# Antibody Fv mutants against a Burkholderia nuclear transport factor 2 family protein

Target, a nuclear transport factor 2 family protein from Burkholderia: MVSSSDALYTRQVDTYLKALERGDVAAICALFTPDARIYSPFLGWMQPKPFFDKVDAASGQSRITPIDICVSTTGARRATGYFVYDWGLKDGSAVQFECVDVFEFDDSGLIERMVIVYDTHPVRSAVGDKYA

Starting Fv: VH: QVQLVQSGAEVKKPGASVKVSCKGSGYTFTNSYIHWVRQAPGQRLEWIGEIFVNLRSPKYNQKFKGRVTLTVDISASTAYMELSSLRSEDTAVYYCARTDSEYYYPGMDIWGQGTLVTVSS VL: DVVMTQSPLSLPVTPGEPASISCRSSQSSNPLAISNRYNWYLQKPGQSPQLLIYGLSNRASGVPDRFSGSGSGTDFTLKISRVEAEDVGVYYCMQTFLFPITFGQGTKVEIK

The two are predicted to dock like this:
């Protein structure tokens, strides 16, 4: 069952994915609370601005292809975005992977926590030292 | 009905700037990208850039970066394209077009009528 | 930039006959990325472009079923099963899977 809060969370996830595709670090960070945390498989826990600055520094041109946005069945302030990330790197190479981002929201609908989930096995040899 | 209406034709001298407006109606303006596409006489369509209206977030064709600015006035449901340092090669019809941000894999489904910009000395 | 190459560039047709326009992109879309980031537009004489096909094969609202799109990899095709006089104009393919968005050269369809 989708609540009015769930509709807000799905809109926030959709907005995040569009901002990520555009590489707009300021617009992305505006969706997060000041003390928000992001878990990345390669970088661990980071605050939003340092994390997205690293992503931006490594990125060339990217496309995000949404597959679905899902809401919590437990009543938690949580949603997920499931998408394909065509990640163009600055060195001219490209990596494609499926990604699931799990978002937790504060009372106002800002993101306070995000966990990035993807299978690193298919991409390890292709991406090398992209954050070096 | 959904439509985009552009400002009228412009005649400019080299080195000047032009600002073209594009007013949307009949839909929720913030649920869209507004693209700018030009067509010089006898030439193919050329994408200048787009703006995601919700976030006021522009993305530019690098060919035009530094000379083009895309903006929106959400309260007026109007997008703007400003092109500076005009050259005779910039003579073209300039179109705005929308894609619906609520629809996956949308096309540019609504186009403005076009604005002829003529750059001559 | 992704180069979109159309063939033919000029297509004289007889009304009632089929027509086919090919487009090739200089880069393939990734197999997991949906290849649905290809569109077809028609620009009738003196008019703005109008969307015919989006997402590779979906007809835009109000577009007759005589128009169809198909393709895979770098190659895709617009077909008109029976050309009508109102179908004259310049047809453009377009890709949006990489920035900048790019169009083909155009195919001028005219009645012979």
């Amino acid at each position: 069952m989708v609540s009015s809060s769930d509709a807000l969370y799905t809109r926030q996830v959709d907005t995040y994915l569009k901002a990520l595709e555009r590489g707009d670090v300021a617009a992305i960070c505006a969706l997060f609370t000041p003390d928000a945390r992001i878990y990345s498989p390669f970088l661990g826990w980071m605050q939003p601005k340092p994390f997205f600055d690293k992503v931006d520094a490594a990125s060339g041109q990217s496309r995000i292809t949404p597959i679905d946005i899902c809401v919590s069945t437990t009543g938690a302030r949580r949603a997920t975005g499931y998408f394909v990330y065509d990640w163009g790197l600055k060195d001219g190479s490209a990596v494609q992977f499926e990604c699931v981002d799990v978002f937790e929201f504060d009372d106002s609908g800002l993101i306070e926590r995000m966990v990035i989930v993807y299978d690193t096995h298919p991409v390890r040899s292709a991406v090398g030292d992209k954050y070096a | 009905q959904v439509q985009l209406v552009q400002s009228g034709a412009e005649v400019k001298k080299p080195g000047a700037s032009v600002k073209v407006s594009c007013k949307g109606s009949g839909y929720t303006f913030t649920n869209s990208y507004i693209h700018w596409v030009r067509q010089a006489p006898g030439q193919r369509l050329e994408w200048i850039g787009e703006i995601f209206v919700n976030l006021r977030s522009p993305k530019y064709n690098q060919k035009f970066k530094g000379r083009v600015t895309l903006t929106v006035d959400i309260s007026a449901s109007t997008a703007y394209m400003e092109l500076s340092s005009l050259r005779s090669e910039d003579t073209a019809v300039y179109y705005c077009a929308r894609t619906d941000s609520e629809y996956y894999y949308p096309g540019m489904d609504i186009w403005g009528q076009g604005t002829l910009v003529t750059v001559s000395s | 930039d992704v180069v979109m190459t159309q063939s033919p560039l000029s297509l004289p047709v007889t009304p009632g006959e089929p027509a086919s326009i090919s487009c090739r992109s200089s880069q393939s879309s990734n197999p997991l990325a949906i290849s649905n980031r290809y569109n077809w537009y028609l620009q009738k004489p003196g008019q703005s472009p109008q969307l015919l096909i989006y997402g590779l094969s979906n007809r835009a609202s109000g577009v007759p079923d005589r128009f169809s799109g198909s393709g895979s990899g770098t190659d895709f095709t617009l077909k008109i099963s029976r050309v009508e006089a109102e179908d004259v104009g310049v047809y453009y393919c377009m890709q949006t899977f990489l920035f900048p968005i790019t169009f083909g050269q155009g195919t001028k369809v005219e009645i012979k």

The structures and binding effects described here, however plausible, were computed rather than measured.

## CDR-L1 and the heavy-chain contacts around target Arg22

The first mutant combined L:p.Asn30Thr and L:p.Arg37Gln (H: and L: mark the binder's heavy and light chains, target residues have no prefix, and each chain is numbered sequentially). In CDR-L1, L:Asn30 had grazed Gln96, while L:Arg37 had rested against the like-charged Arg63 and hydrogen-bonded to Thr65 and the Ile64 backbone. Computationally, this binder bound very unfavorably compared with the parent sequence, meaning the best design so far. No reliable pose emerged. Glutamine may have lacked the reach for arginine's hydrogen bonds, though neither change was tested alone.

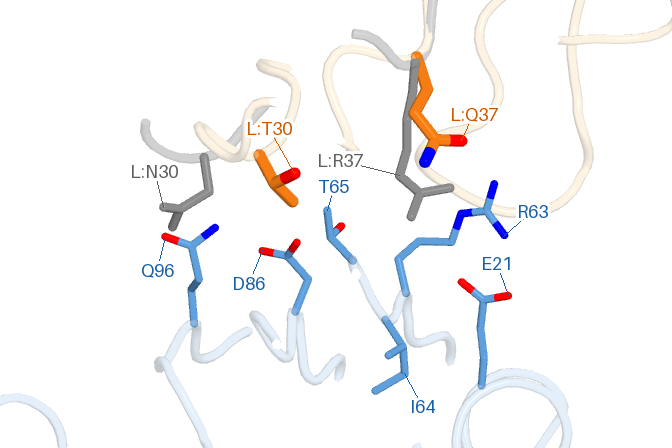
L:p.Arg37Gln and L:p.Asn30Thr overlaid on the parent pose near Arg63, Ile64, Thr65 and Gln96, with old side chains gray, new ones orange and target residues blue. Only one of the repeated predictions is pictured each time, with dashes for its possible hydrogen bonds; a bond that most other predictions lack is treated as absent in the text.

H:p.Tyr33Val in CDR-H1 was paired with H:p.Leu55Trp in CDR-H2. The tyrosine had packed against Lys18 and Arg22, and the leucine against Thr15, Ala19 and Ala27. All told, the mutant was predicted to bind the target more weakly. It could not be placed with confidence. Valine may have left a gap, or tryptophan may have crowded the helical surface.

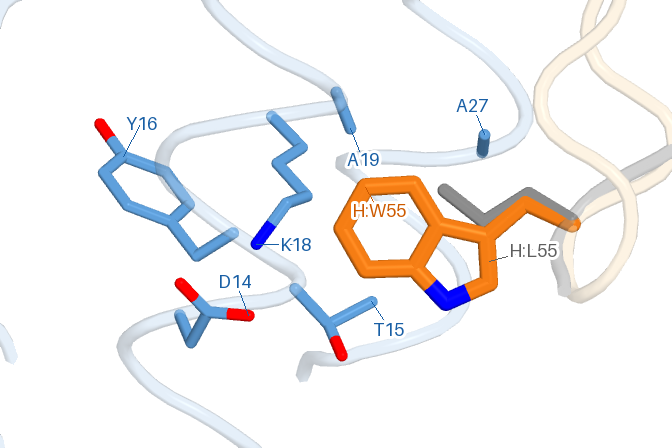
H:p.Leu55Trp overlaid on the parent pose near Thr15, Ala19 and Ala27.

H:p.Leu55Phe and L:p.Asn30His replaced the same leucine and the asparagine beside Gln96. Against the target, this form was predicted to perform worse than the parent sequence. Its pose was uncertain. Both aromatic replacements of H:Leu55 were consistent with limited room there, but each came with another change.

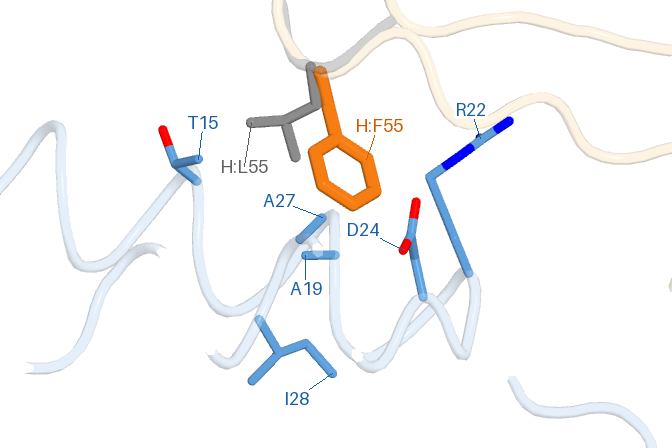
H:p.Leu55Phe overlaid on the parent pose near Thr15, Ala19, Arg22 and Ala27.

H:p.Phe52Asp exchanged a CDR-H2 ring that had lain against Lys18 and Arg22. Modelling suggested that it rendered the binder far less potent at binding than the parent sequence. No dependable pose was found. Although aspartate complemented the charge of both target residues, their long side chains probably needed a broad surface to rest on.

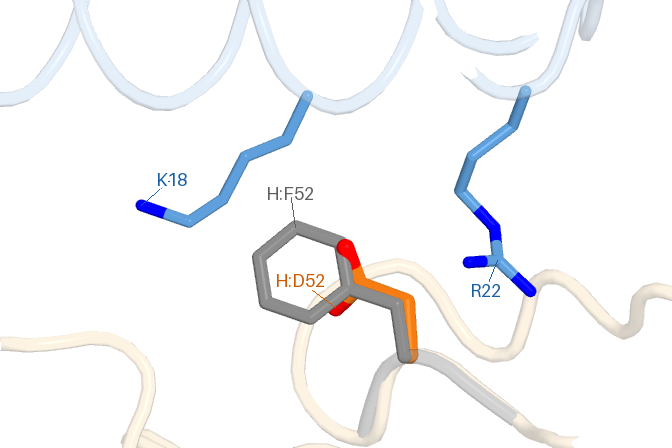
H:p.Phe52Asp overlaid on the parent pose beside Lys18 and Arg22.

## The interface rim and its aromatic neighbors

H:p.Asn31Glu and L:p.Asn30Phe altered a CDR-H1 asparagine with no lasting target contact and the CDR-L1 asparagine that brushed Gln96. Computationally, the binder carrying both bound favorably compared with the parent sequence, and it became the new parent. H:Glu31 formed a salt bridge with Arg11, and L:Phe30 packed against Arg63, Asp86 and Ala94. The pose shifted, adding hydrogen bonds from H:Lys59 to the Arg22 backbone and from the L:Phe97 backbone to Arg63. The charge pair, the ring's coverage of the target strands, or both may have helped.

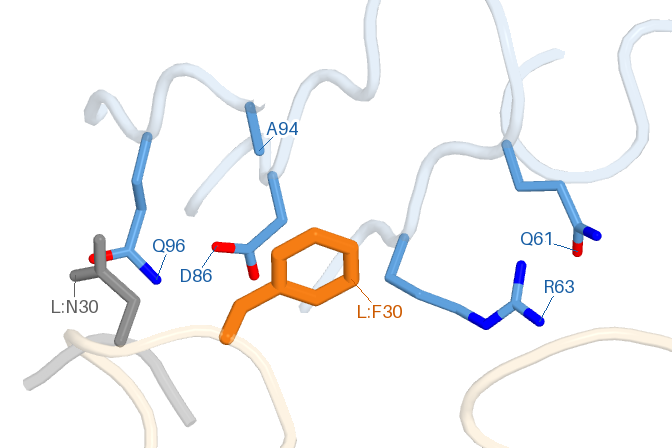
L:p.Asn30Phe with Arg63, Asp86, Ala94 and Gln96.

The next mutant carried H:p.Asn54Ser and L:p.Phe99Leu. H:Asn54 in CDR-H2 had only skimmed Thr15, whereas L:Phe99 in CDR-L3 had packed against Arg63 and hydrogen-bonded through its backbone to Gln61. Overall, the mutant was expected to bind far more weakly. With no trustworthy pose, the loss of an aromatic face against Arg63 was only a plausible explanation.

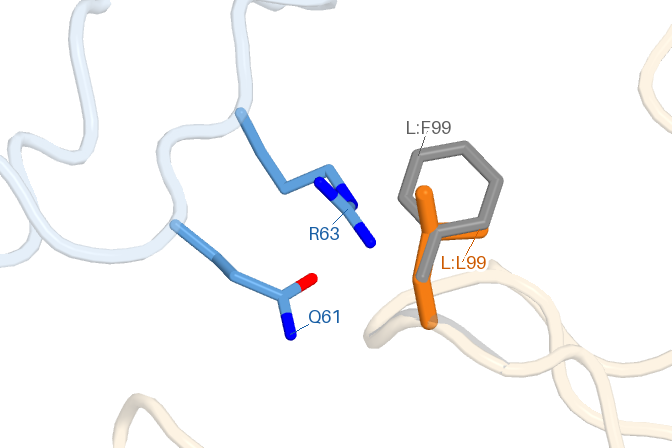
L:p.Phe99Leu overlaid on the parent pose beside Gln61 and Arg63.

H:p.Tyr33Arg replaced the CDR-H1 ring resting on Arg22. In the predictions, this form performed much worse against the target than the parent sequence. Its placement was unresolved, but putting a positive charge beside Arg22 probably traded packing for repulsion.

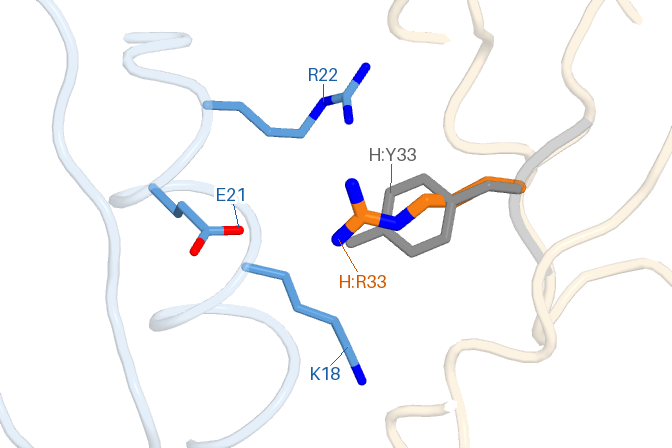
H:p.Tyr33Arg overlaid on the parent pose near Lys18, Glu21 and Arg22.

H:p.Pro58Gln came with H:p.Tyr104Ile. The CDR-H2 proline had lightly touched Arg22, and the CDR-H3 tyrosine had packed against Pro66 and hydrogen-bonded to the Ile64 backbone. The pair was predicted to leave the binder far less potent than the parent sequence. No convincing pose resulted. Losing the tyrosine's contacts or the proline's restraint on its loop could have been responsible.

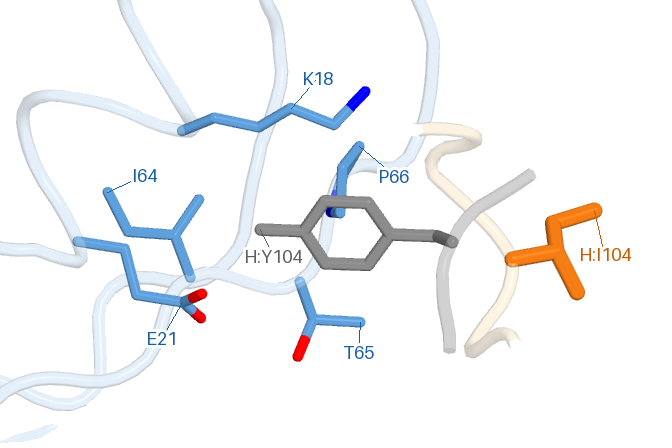
H:p.Tyr104Ile overlaid on the parent pose near Ile64, Thr65 and Pro66.

## The target strand from Arg63 to Ile67

L:p.Ile101Glu altered a CDR-L3 residue that had made no persistent target contact. In the calculations, this binder compared favorably with the parent sequence, and the change was carried forward. L:Glu101 formed a salt bridge with Arg63, probably offsetting the positive charge gathered where Arg63 met L:Arg37. The pose also shifted: the H:Lys59 hydrogen bond moved to the Glu21 backbone, H:Tyr105 bonded to the Pro66 backbone, and L:Phe30 left Arg63.

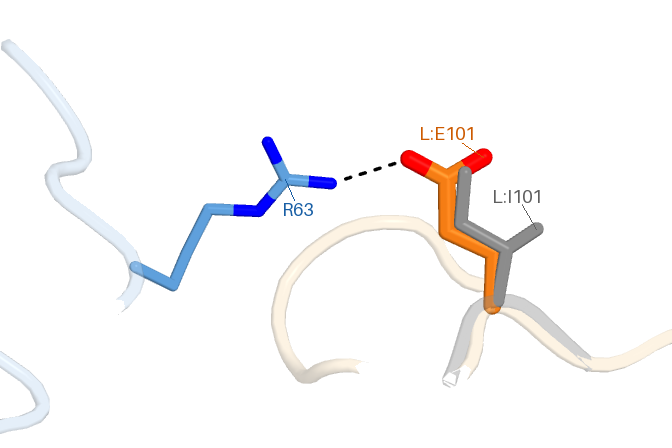
L:p.Ile101Glu beside Arg63, with the earlier binder overlaid on the new pose.

L:p.Phe97Ile, also in CDR-L3, replaced a ring in marginal contact with Arg63 and Asp86. All told, the mutant's predicted binding was about the same, and the parent sequence was retained. Isoleucine touched those residues just as lightly, suggesting that the ring had contributed little.

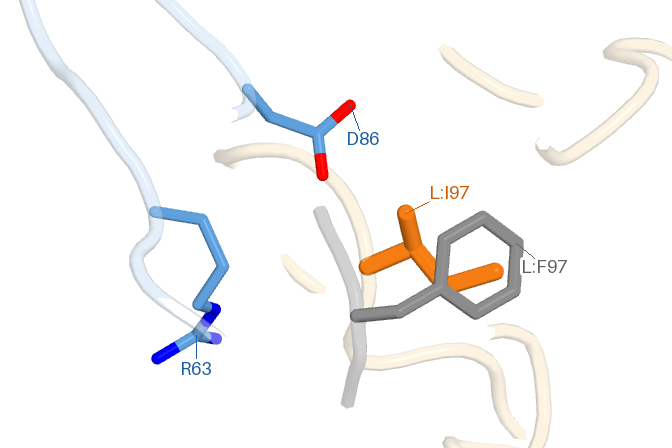
L:p.Phe97Ile with Arg63 and Asp86.

H:p.Tyr104Lys was combined with L:p.Asn36Arg. The tyrosine by then lay against Pro66, Ile67 and Ile69, while the CDR-L1 asparagine had no stable partner on the target. This form was predicted to perform far better than the parent sequence and took its place. L:Arg36 packed against Thr65 and hydrogen-bonded to the backbone of Pro66 and Ile67, whereas H:Lys104 made no steady contact. Elsewhere, H:Glu50 gained a salt bridge with Arg63, and H:Tyr105 lost its bond to Pro66. Arginine's reach to the strand backbone was a likely benefit, although removing the tyrosine may have made room for it.

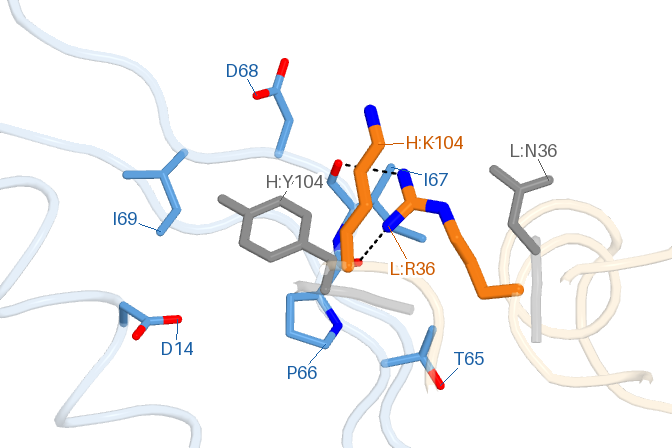
H:p.Tyr104Lys and L:p.Asn36Arg with Thr65, Pro66, Ile67 and Ile69.

## CDR-H2 and the light-chain contacts on the target strands

H:p.Ser57Thr changed a CDR-H2 serine that had packed against Arg22 and hydrogen-bonded to it through both backbone and side chain. Modelling left the binder about as potent as the parent sequence, so the change was not kept. Threonine reproduced those contacts, presumably because it preserved the hydroxyl.

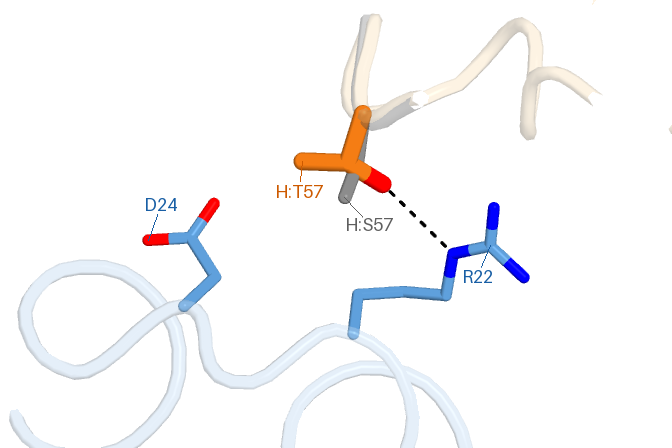
H:p.Ser57Thr with Arg22 and Asp24.

H:p.Ser57Asn and L:p.Phe30His replaced that serine and the ring then covering Val84, Gln96, Phe97 and Glu98. Computationally, the resulting binder bound much less favorably than the parent sequence. H:Asn57 still touched Arg22 but made no hydrogen bonds to it, and H:Glu50 and H:Phe52 stopped packing there. L:His30 hydrogen-bonded to Glu98 and Gln96 but no longer packed against Gln96 or Phe97. A looser hold on Arg22, reduced nonpolar coverage of the strands, or both may have outweighed the new bonds.

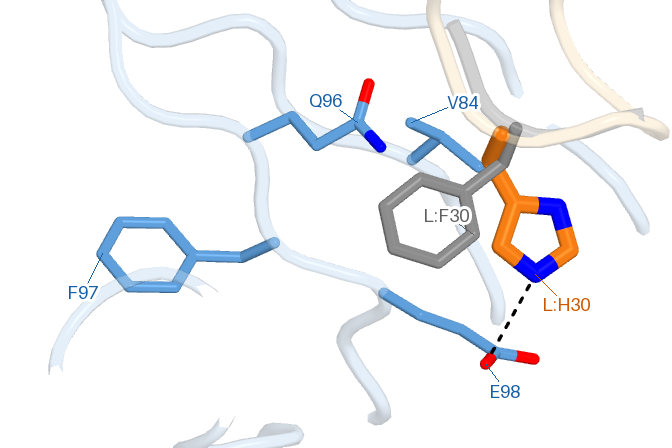
L:p.Phe30His with Val84, Gln96, Phe97 and Glu98.

L:p.Ser29Tyr and L:p.Ala33Arg enlarged two CDR-L1 residues. The serine had hydrogen-bonded to Asp86, and the alanine had sat against Thr65 and Val84. On balance, the mutant was predicted to bind far more weakly. L:Tyr29 reached Thr65 and Val84, while L:Arg33 touched Ile67, hydrogen-bonded to Tyr82 and formed a salt bridge with Glu98. However, L:Ser28 lost its bond to Gln96, L:Phe30 left Glu98, and L:Leu32 left Ile67. The added bulk probably displaced a loop that already fitted closely.

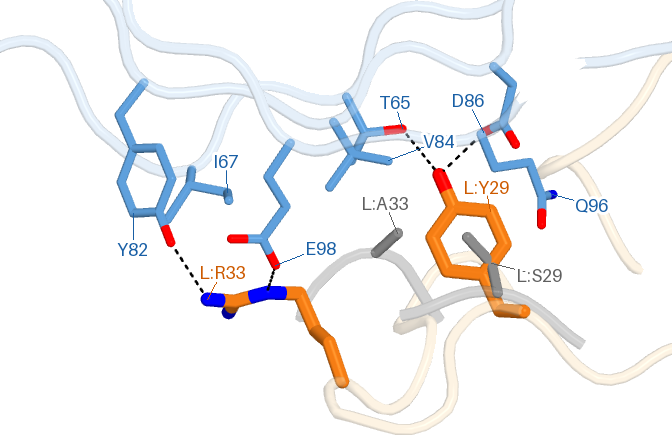
L:p.Ala33Arg and L:p.Ser29Tyr near Thr65, Tyr82, Val84, Asp86 and Glu98, with the earlier binder overlaid on the new pose.

H:p.Tyr33Arg was then paired with L:p.Ser29Val, replacing the ring on Arg22 and the hydroxyl bonded to Asp86. Against the target, the modelled form performed far worse than the parent sequence. It adopted a different pose, in which H:Arg33 formed a salt bridge with Glu21 and bonded to the Ile64 backbone but pressed against the like-charged Arg63. L:Val29 lay against Ala94 and Gln96. These contacts apparently did not compensate for abandoning the earlier arrangement.

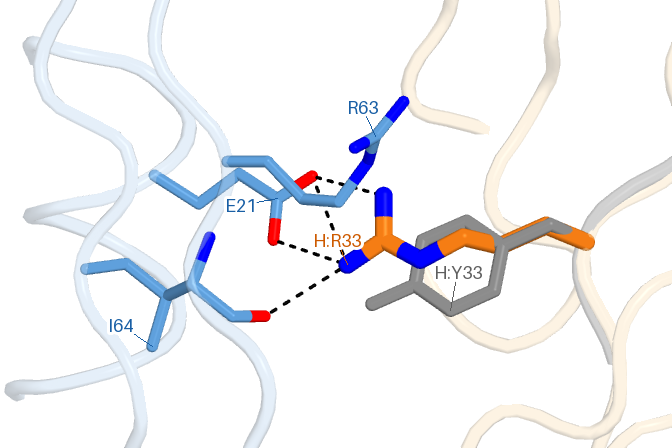
H:p.Tyr33Arg near Glu21, Arg63 and Ile64, with the earlier binder overlaid on the new pose.

H:p.Leu55Val and L:p.Thr96Ser trimmed the leucine resting on Ala19 and a CDR-L3 threonine whose backbone bonded to Arg63. Together they were predicted to render the binder much less potent than the parent sequence. L:Ser96 kept the backbone bond, but H:Val55 touched Arg22 instead of Ala19, and H:Glu50 lost its packing and salt bridge with Arg22. Disruption around Arg22 seemed the likelier cause, though neither change was isolated.

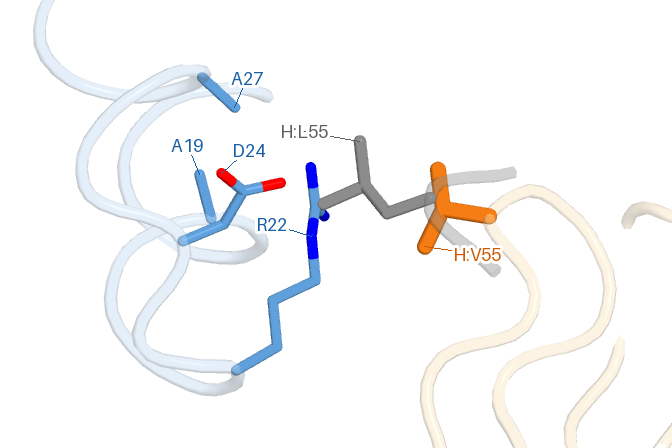
H:p.Leu55Val with Ala19, Arg22, Asp24 and Ala27.

## The whole interface

The best design carried H:p.Asn31Glu, H:p.Tyr104Lys, L:p.Asn30Phe, L:p.Asn36Arg and L:p.Ile101Glu. It was predicted to bind far better than the starting Fv, with a confidently modelled interface.

Its sequence: VH: QVQLVQSGAEVKKPGASVKVSCKGSGYTFTESYIHWVRQAPGQRLEWIGEIFVNLRSPKYNQKFKGRVTLTVDISASTAYMELSSLRSEDTAVYYCARTDSEYKYPGMDIWGQGTLVTVSS VL: DVVMTQSPLSLPVTPGEPASISCRSSQSSFPLAISRRYNWYLQKPGQSPQLLIYGLSNRASGVPDRFSGSGSGTDFTLKISRVEAEDVGVYYCMQTFLFPETFGQGTKVEIK

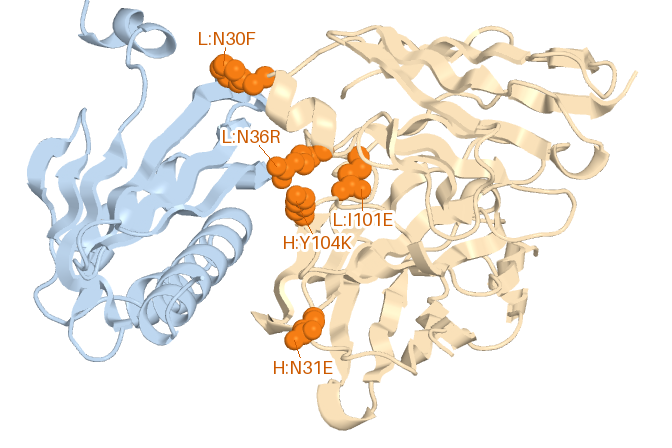
The whole final complex, with the target pale blue, the binder pale orange and side chains that differ from the start as orange spheres.

The predictions favored a binder that surrounded target Arg22 and Arg63 with aromatic and acidic side chains. H:Tyr33 and H:Phe52 supplied rings for Arg22, supported by a small hydroxyl residue, H:Ser57 or H:Thr57, with a medium-sized H:Leu55 on nearby Ala19. L:Phe99 and L:Glu101 supplied a ring and a charge for Arg63, and H:Glu50 bridged both arginines.

Along the strands, the predictions favored long hydrogen-bond donors, L:Arg36 and L:Arg37, for the backbone between Ile64 and Ile67. They also favored a nonpolar ring at L:Phe30, with small neighbors at L:Ser29 and L:Ala33. The ring of L:Phe97 was dispensable.

The clearest changes to avoid were aspartate in place of H:Phe52 and arginine in place of H:Tyr33. Paired changes argued, less conclusively, against resizing H:Leu55, shortening L:Arg37, removing the L:Phe99 ring or enlarging the small CDR-L1 residues. A new salt bridge did not ensure better predicted binding when established packing was lost along the way.